Side-chain swaps in a minibinder against a Nymphaea colorata protein

The target was the retrotransposon Copia-like N-terminal domain-containing protein from Nymphaea colorata.

Target sequence: MQVITLRLTKENYFLWSPAMTMGIAGRGRMAYIDGSNPEPARTSDVWHTWFLEDNQVKTWIVNSVSADIQPLILQKKTARDMWVVLEQMYGQKKTAIRTYQVMKTVYGIRQGNSSVAEYYGALGRA

Starting binder, 64 residues: SSNMPNFKSSREFALWFRKEVREFKKELEKDLEEVKDNEEFSKWIKELLKDIEDVLKLIDRFLQ

A model of the two together, with the target as the first chain:
């Protein structure tokens, strides 16, 4: 990725999304991901320029995601479509935080007796 | 209200984002010291901290 160096995983969308937004906006291409510059008519004088710029943004997005995620977006027609699908799939802000909380609880609880009892009790009440 | 306020400018967004990322970094560094004997959890935190360092560099470049 030339826009950012981290790659999107299902756990880091909350970092990836704003970082990519900054990189794309800083390169003057925000309109290709926020919906404000949709595909013009194929016969339009600006279609070829739009197509080149849209494909540039698509390339930035594809190069910024992990190999596991690339198949989800490679068939999307536009950069906007790629962006929206990633937001729909990974836009739940708490995924990485929830994973972190679970790992912290599992590893911390297993090293402390009272913590293990508290964890087991919470699971039983759920 | 949302976790992501409406920003009047890209600079205000970047300043907010840097603050949020710095706060998360401090939490991760604190927890890393508490669990440094657990190799798997430490590795996971260290990998996330690498992502955070890359993001902070991007934000600082944007704010220049």
């Amino acid at each position: 990725m030339q826009v950012i160096t981290l790659r999107l995983t299902k756990e880091n969308y909350f970092l990836w999304s704003p970082a990519m937004t900054m990189g794309i906006a800083g390169r003057g291409r925000m309109a290709y991901i926020d919906g404000s510059n949709p595909e013009p008519a194929r016969t339009s004088d600006v279609w070829h320029t739009w197509f080149l710029e849209d494909n540039q943004v698509k390339t930035w997005i594809v190069n910024s995601v992990s190999a596991d995620i690339q198949p989800l977006i490679l068939q999307k027609k536009t950069a906007r479509d790629m962006w929206v699908v990633l937001e729909q799939m990974y836009g739940q802000k708490k995924t990485a935080i929830r994973t972190y909380q679970v790992m912290k609880t599992v590893y911390g609880i297993r090293q402390g007796n009272s913590s293990v009892a508290e964890y087991y009790g919470a699971l039983g009440r759920a | 209200s949302s976790n992501m306020p409406n920003f009047k400018s890209s600079r205000e967004f970047a300043l907010w984002f840097r603050k949020e990322v710095r706060e998360f970094k401090k939490e991760l560094e604190k927890d890393l010291e508490e669990v440094k004997d657990n190799e798997e959890f430490s590795k996971w935190i260290k990998e996330l901290l690498k992502d955070i360092e890359d993001v902070l560099k991007l934000i600082d470049r944007f704010l220049q």

All structures and binding outcomes here were computed predictions, and none was measured in an experiment.

The first design put D51N in the binder and was likely on par with its parent, meaning the best design so far, here the starting sequence. In the binder's second helix, D51 rested against target L6 and hydrogen bonded to target N12, and N51 did both as well. Asparagine has nearly the shape of aspartate without the charge, which suggested that fit and hydrogen bonding mattered more here than charge. The swap was not kept.

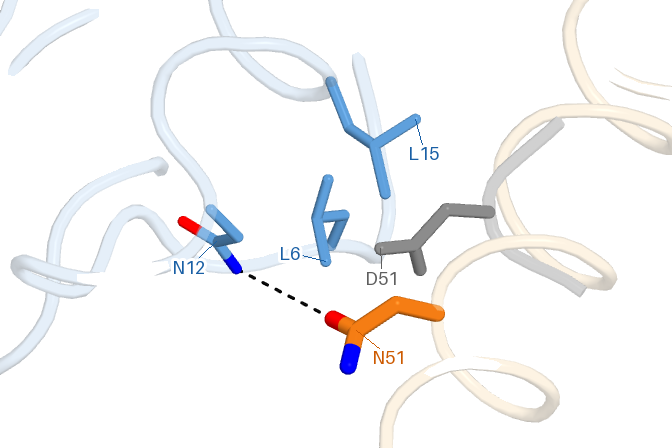
Binder swap D51N, with the old side chain in gray, the new one in orange, and target L6, N12 and L15 in blue. Each close-up shows one of several predicted models, with close polar atoms joined by dashes; the text goes by what most predictions agree on, which may be fewer bonds.

Next came E27R with D31F, and predicted binding worsened. Both positions lay in the binder's first helix, where E27 had grazed target Y100, while D31 had hydrogen bonded to that tyrosine and formed a salt bridge with target K104. The variant could not be placed reliably on the target, so its new contacts were unknown. Phenylalanine can make neither of those polar interactions, and arginine may have brought positive charge too near the target lysine. Either swap could have been responsible.

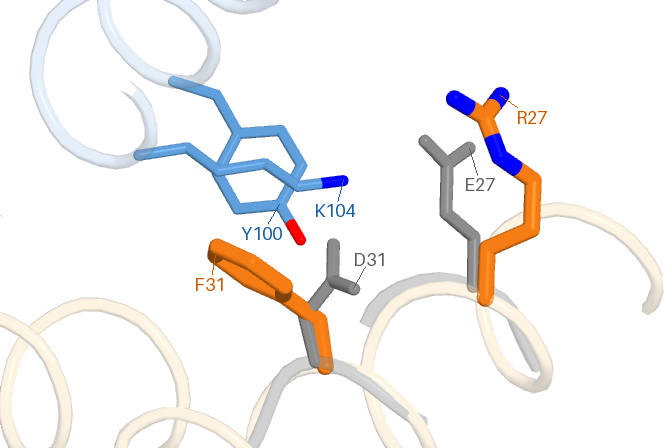
E27R and D31F beside target Y100 and K104, with the variant overlaid on the parent's pose.

For the variant with F24K and I52E, predicted affinity was lower than the parent's. Binder F24, in the first helix, had leaned on target F14, and binder I52, in the second, on target L15. No dependable bound arrangement emerged after the swaps. Burying a charge against nonpolar side chains means stripping away its water with little in return, a plausible cost at both positions.

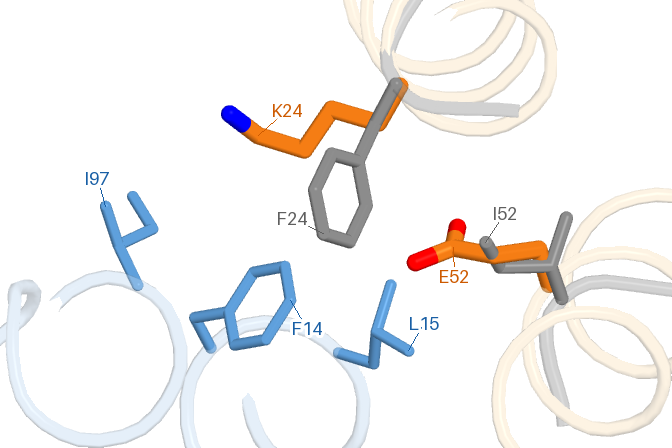
F24K and I52E near target F14, L15 and I97, with the variant superimposed on the parent's pose.

Against the target, the design with F17R and F24W was predicted to perform worse than the parent. In the binder's first helix, F17 had covered target P18 and A19, and F24 had met target F14. The variant's placement was uncertain. Arginine is a poor chemical match for a proline and alanine surface, and tryptophan may have been too bulky at position 24, but the two effects could not be separated.

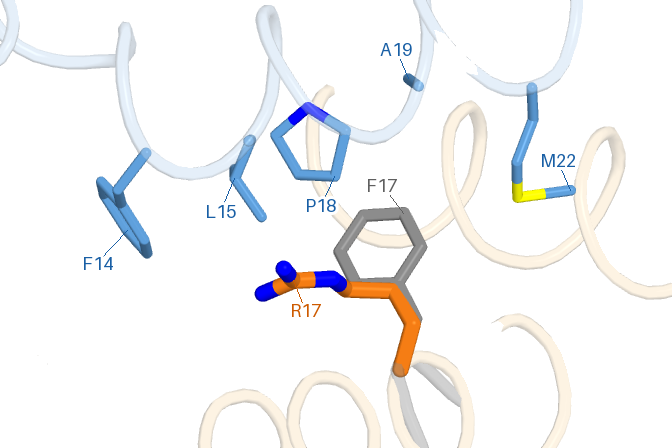
F17R with target F14, L15, P18, A19 and M22, with the variant set onto the parent's pose.

D54E in the second helix gave what was likely a better binder than the parent. Binder D54 had only brushed target T5 and L6, and E54 only brushed target T5, so the contacts did not explain the gain. Glutamate keeps the charge, reaches farther and generally suits a helix better than aspartate, so a steadier helix was one possible reason. This design became the parent.

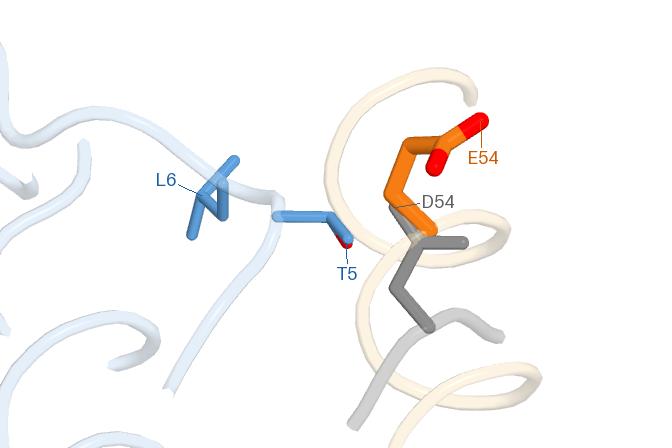
D54E beside target T5 and L6.

The next swaps were F17I and L28V, and modelled binding worsened sharply. In the parent, these first-helix residues had sat against the target, F17 on target P18 and A19 and L28 on target Y100. The new contacts could not be assigned with confidence. Both replacements remained hydrophobic, but they were smaller and branched close to the backbone, so they may have left gaps or weakened the helix.

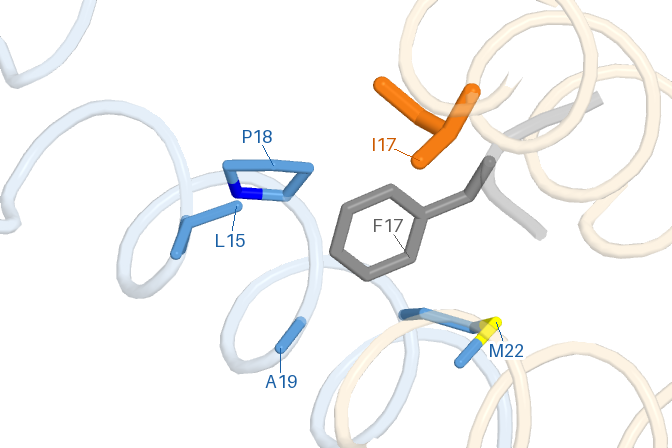
F17I with target L15, P18, A19 and M22.

With E27W and I59W, expected affinity was far lower than the parent's. Binder E27 had been at the fringe of target Y100, and binder I59, late in the second helix, had nestled against target M22. The prediction gave no trustworthy position for this variant. Tryptophan's large, rigid ring system could have crowded either site, and the first swap also removed a negative charge near target K104.

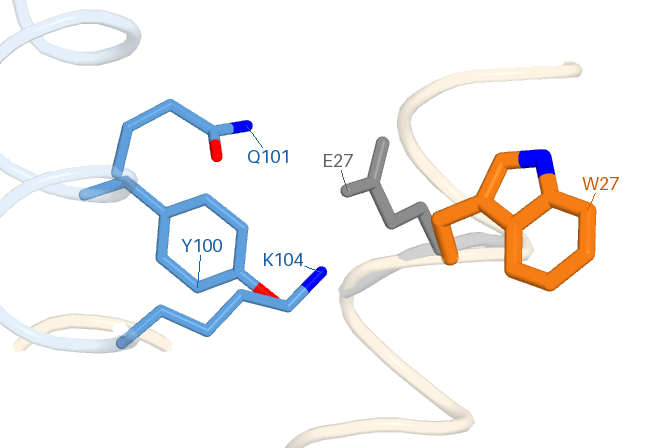
E27W near target Y100, Q101 and K104, with the variant overlaid on the parent's pose.

The variant carrying F24V and D51F was predicted to perform far worse than the parent. Binder F24 had by now spanned target F14 and Y100, while binder D51 had touched target L6 and hydrogen bonded to target N12. How the variant would sit was unclear. Valine was probably too short to reach both aromatic rings, and a phenylalanine side chain could not supply the hydrogen bond, so both swaps were suspects.

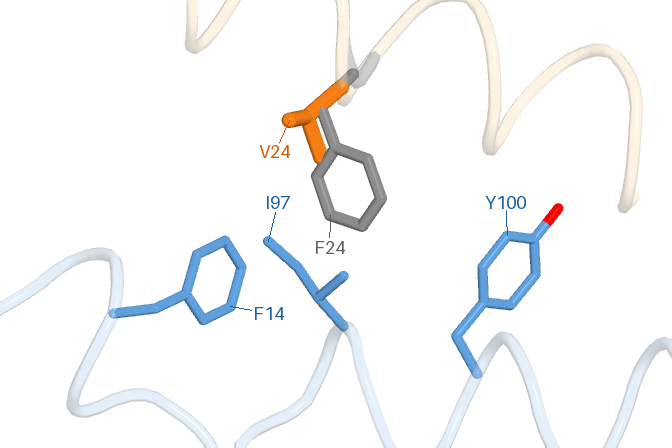
F24V near target F14, I97 and Y100, with the variant superimposed on the parent's pose.

N38D and W44K together made what was likely a poorer binder than the parent. In the loop between the binder's helices, D38 kept the contact that N38 had made with target Y107. In the second helix, W44 had lain across target T99, Y100 and M103, whereas K44 retained only M103 of these and formed a salt bridge with target E11. The binder also shifted, its F41 losing target Y100 and its L48 losing target F14. The new charge pair apparently did not make up for the lost packing.

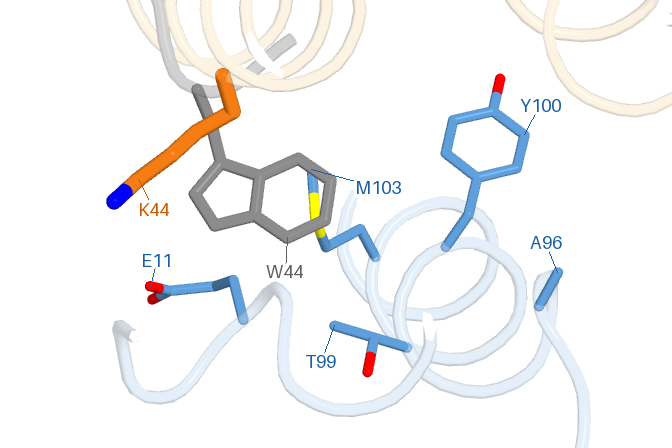
W44K among target E11, A96, T99, Y100 and M103.

W44L was then tried alone, and computed binding worsened. Binder L44 still met target T99 and Y100 but no longer reached target M103. Since the lysine had also covered only part of this patch, a reasonable inference was that the position benefited from the breadth of tryptophan's ring, beyond simply being hydrophobic. The binder kept W44.

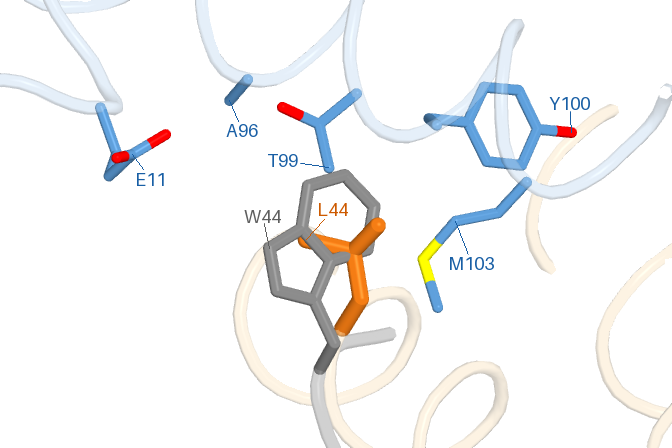
W44L among target E11, A96, T99, Y100 and M103.

For the design with F41V and D51N, predicted affinity fell far below the parent's. Binder F41, early in the second helix, had fitted among target Y100, M103, K104 and Y107, and binder D51 had engaged target L6 and N12. The variant had no reliable docked position. Because D51N alone had made little difference in the starting design, the likelier cause was F41V, which left a small side chain in a space that an aromatic ring had filled.

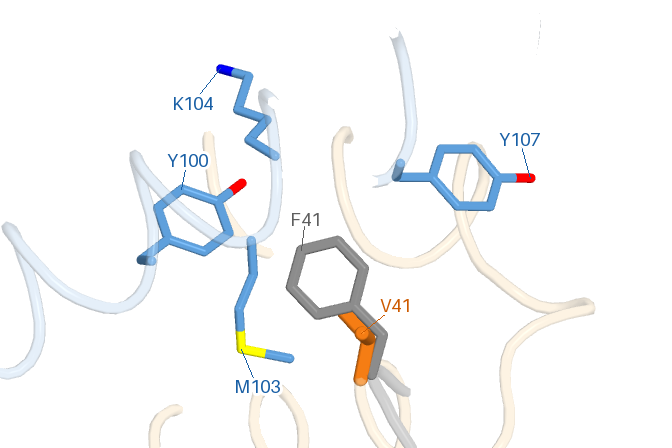
F41V near target Y100, M103, K104 and Y107, with the variant set onto the parent's pose.

Against the target, the L28I and F62I variant was modelled as performing far worse than the parent. Binder L28 had pressed on target Y100, and binder F62, at the end of the second helix, had lain over target M22 and G26. The replacements' contacts were too uncertain to read. Glycine leaves a shallow surface that a flat ring can cover, and isoleucine may have fitted poorly both there and beside the tyrosine, though neither swap was tested alone.

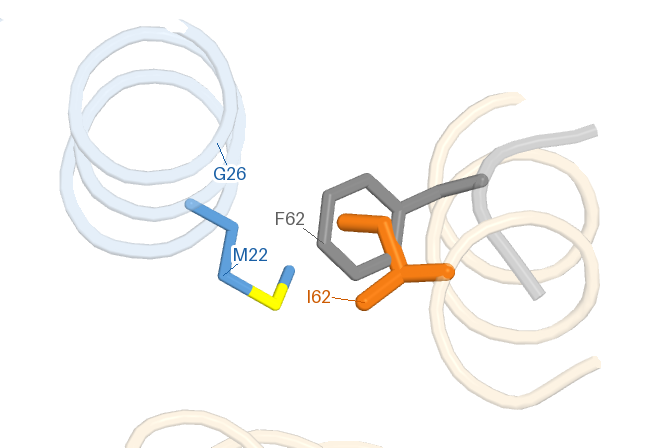
F62I beside target M22 and G26.

Putting D51N and I59N in the second helix likely made a far poorer binder than the parent. Binder D51 had contacted target L6 and N12, and binder I59 target M22, but no convincing complex emerged for the variant. The earlier tolerance of D51N pointed toward I59N, whose polar amide would be a poor partner for methionine. With the I59W design in mind too, the position appeared to prefer a nonpolar side chain of moderate size.

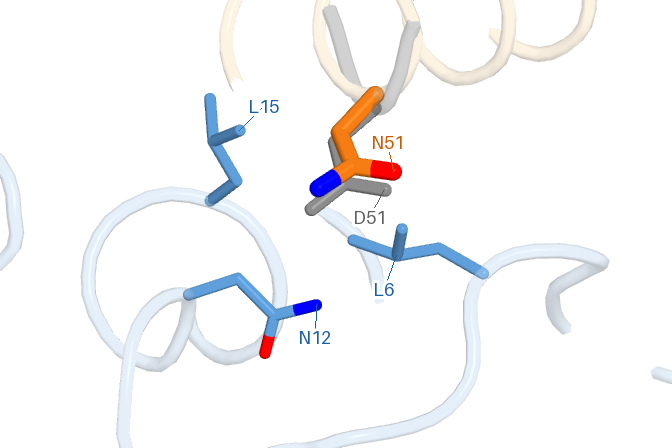
D51N near target L6, N12 and L15, with the variant overlaid on the parent's pose.

N38E and L58E came next, and predicted binding improved. In the binder's loop, E38 lay against target Y107 as N38 had. In the second helix, L58 had touched target I4 and M22; E58 kept target I4, gave up M22 and hydrogen bonded to target T5. Glutamate can pack through its carbon stem while its tip accepts a hydrogen bond, which may have suited this partly polar target loop. Neither swap could be credited alone, and both were carried into the new parent.

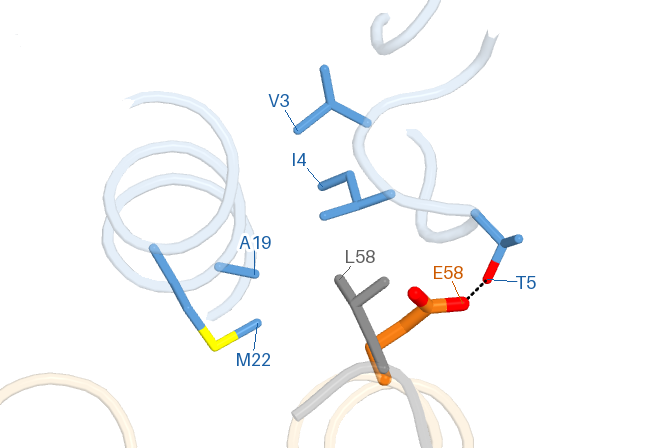
L58E with target V3, I4, T5, A19 and M22.

With D51R and R61K, both in the second helix, computed affinity was far lower than the parent's. Binder position 61 had no consistent target contact before or after. Binder D51 had met target L6 and N12, but the variant adopted a different pose, in which R51 merely skimmed target Q101 and V102. A long, positive side chain may not have fitted a site that accepted the short aspartate and asparagine, although a contribution from R61K could not be excluded.

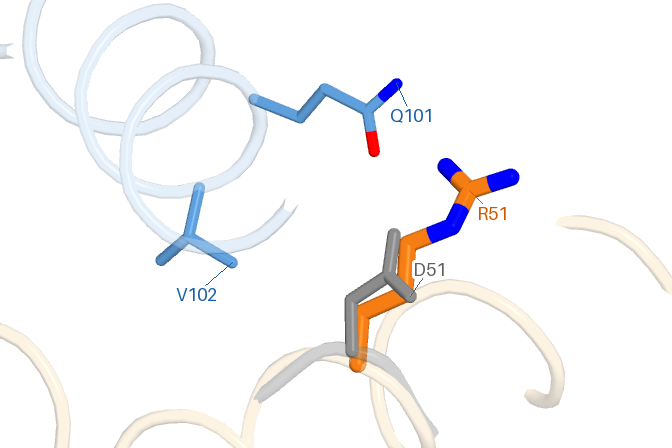
D51R near target Q101 and V102, with the parent overlaid on the variant's pose.

The design with S2F and S10A was predicted to perform better against the target than the parent. In the binder's opening loop, S2 had lacked a stable partner, whereas F2 settled against target T21. In the first helix, S10 had lightly touched target A25 and G26, whereas A10 sat more firmly on target A25. Added nonpolar contact at either site, or alanine's preference for helices, could have helped. Both swaps passed into the new parent.

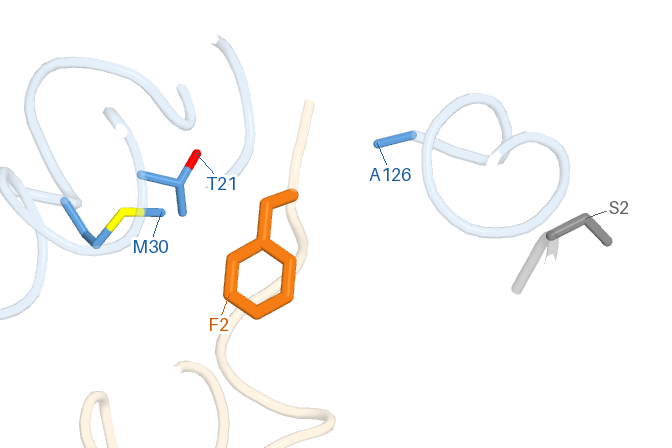
S2F near target T21, M30 and A126, with the parent superimposed on the variant's pose.

L48M in the second helix left the binder likely on par with the parent. Both leucine and methionine rested on target F14. Elsewhere, binder E38 gained a salt bridge with target R110, while binder D31, V35 and F41 lost contact with target I109. The two similarly sized nonpolar side chains seemed to serve equally well, and the other changes may have offset one another. The parent was retained.

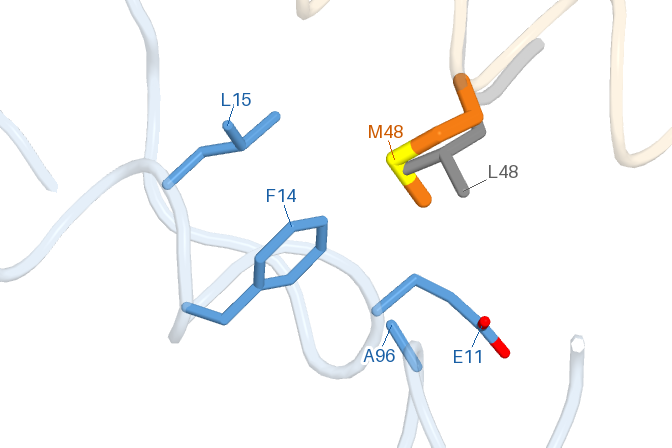
L48M with target E11, F14, L15 and A96.

The best design overall carried S2F, S10A, N38E, D54E and L58E. It was predicted to bind far better than the starting design, and its interface was modelled with confidence.

Final binder sequence: SFNMPNFKSAREFALWFRKEVREFKKELEKDLEEVKDEEEFSKWIKELLKDIEEVLKEIDRFLQ

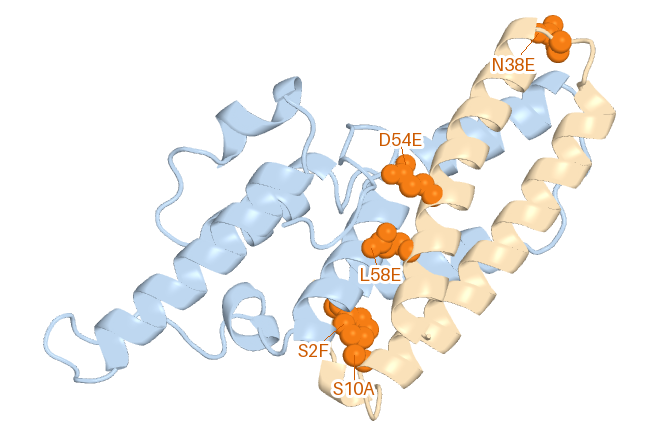
The whole final complex, with the target in pale blue, the binder in pale orange and the side chains that differ from the start as orange spheres.

Taken together, the predictions favored a binder with broad aromatic and nonpolar coverage of the target's helices. In the final complex, binder F41 sat among target Y100, M103, K104, Y107 and I109, and binder W44 covered target A96, T99 and Y100. Binder F24 and L28 also converged on target Y100. Binder F13 and F17 covered the region around target P18, while binder I59 and F62 met target M22. The evidence for a large ring was most direct at position 44, since most of the other positions were changed only in pairs and F13 was never varied. Position 48 accepted either leucine or methionine.

Around that core, the predictions favored polar side chains matched to their neighbors: binder D31 at target Y100 and K104, and a short hydrogen-bonding residue at binder position 51 for target N12. They favored glutamate at binder position 54, which in the final complex hydrogen bonded to target T5 and the backbone of target L6. They also favored, as pairs, binder E38 and E58 beside target Y107 and I4, and binder F2 and A10 against target T21 and A25. The designs they disfavored were those that shrank or reshaped the core side chains, put charged or polar groups on nonpolar patches, or placed bulky residues at binder positions 27, 31, 51 or 59.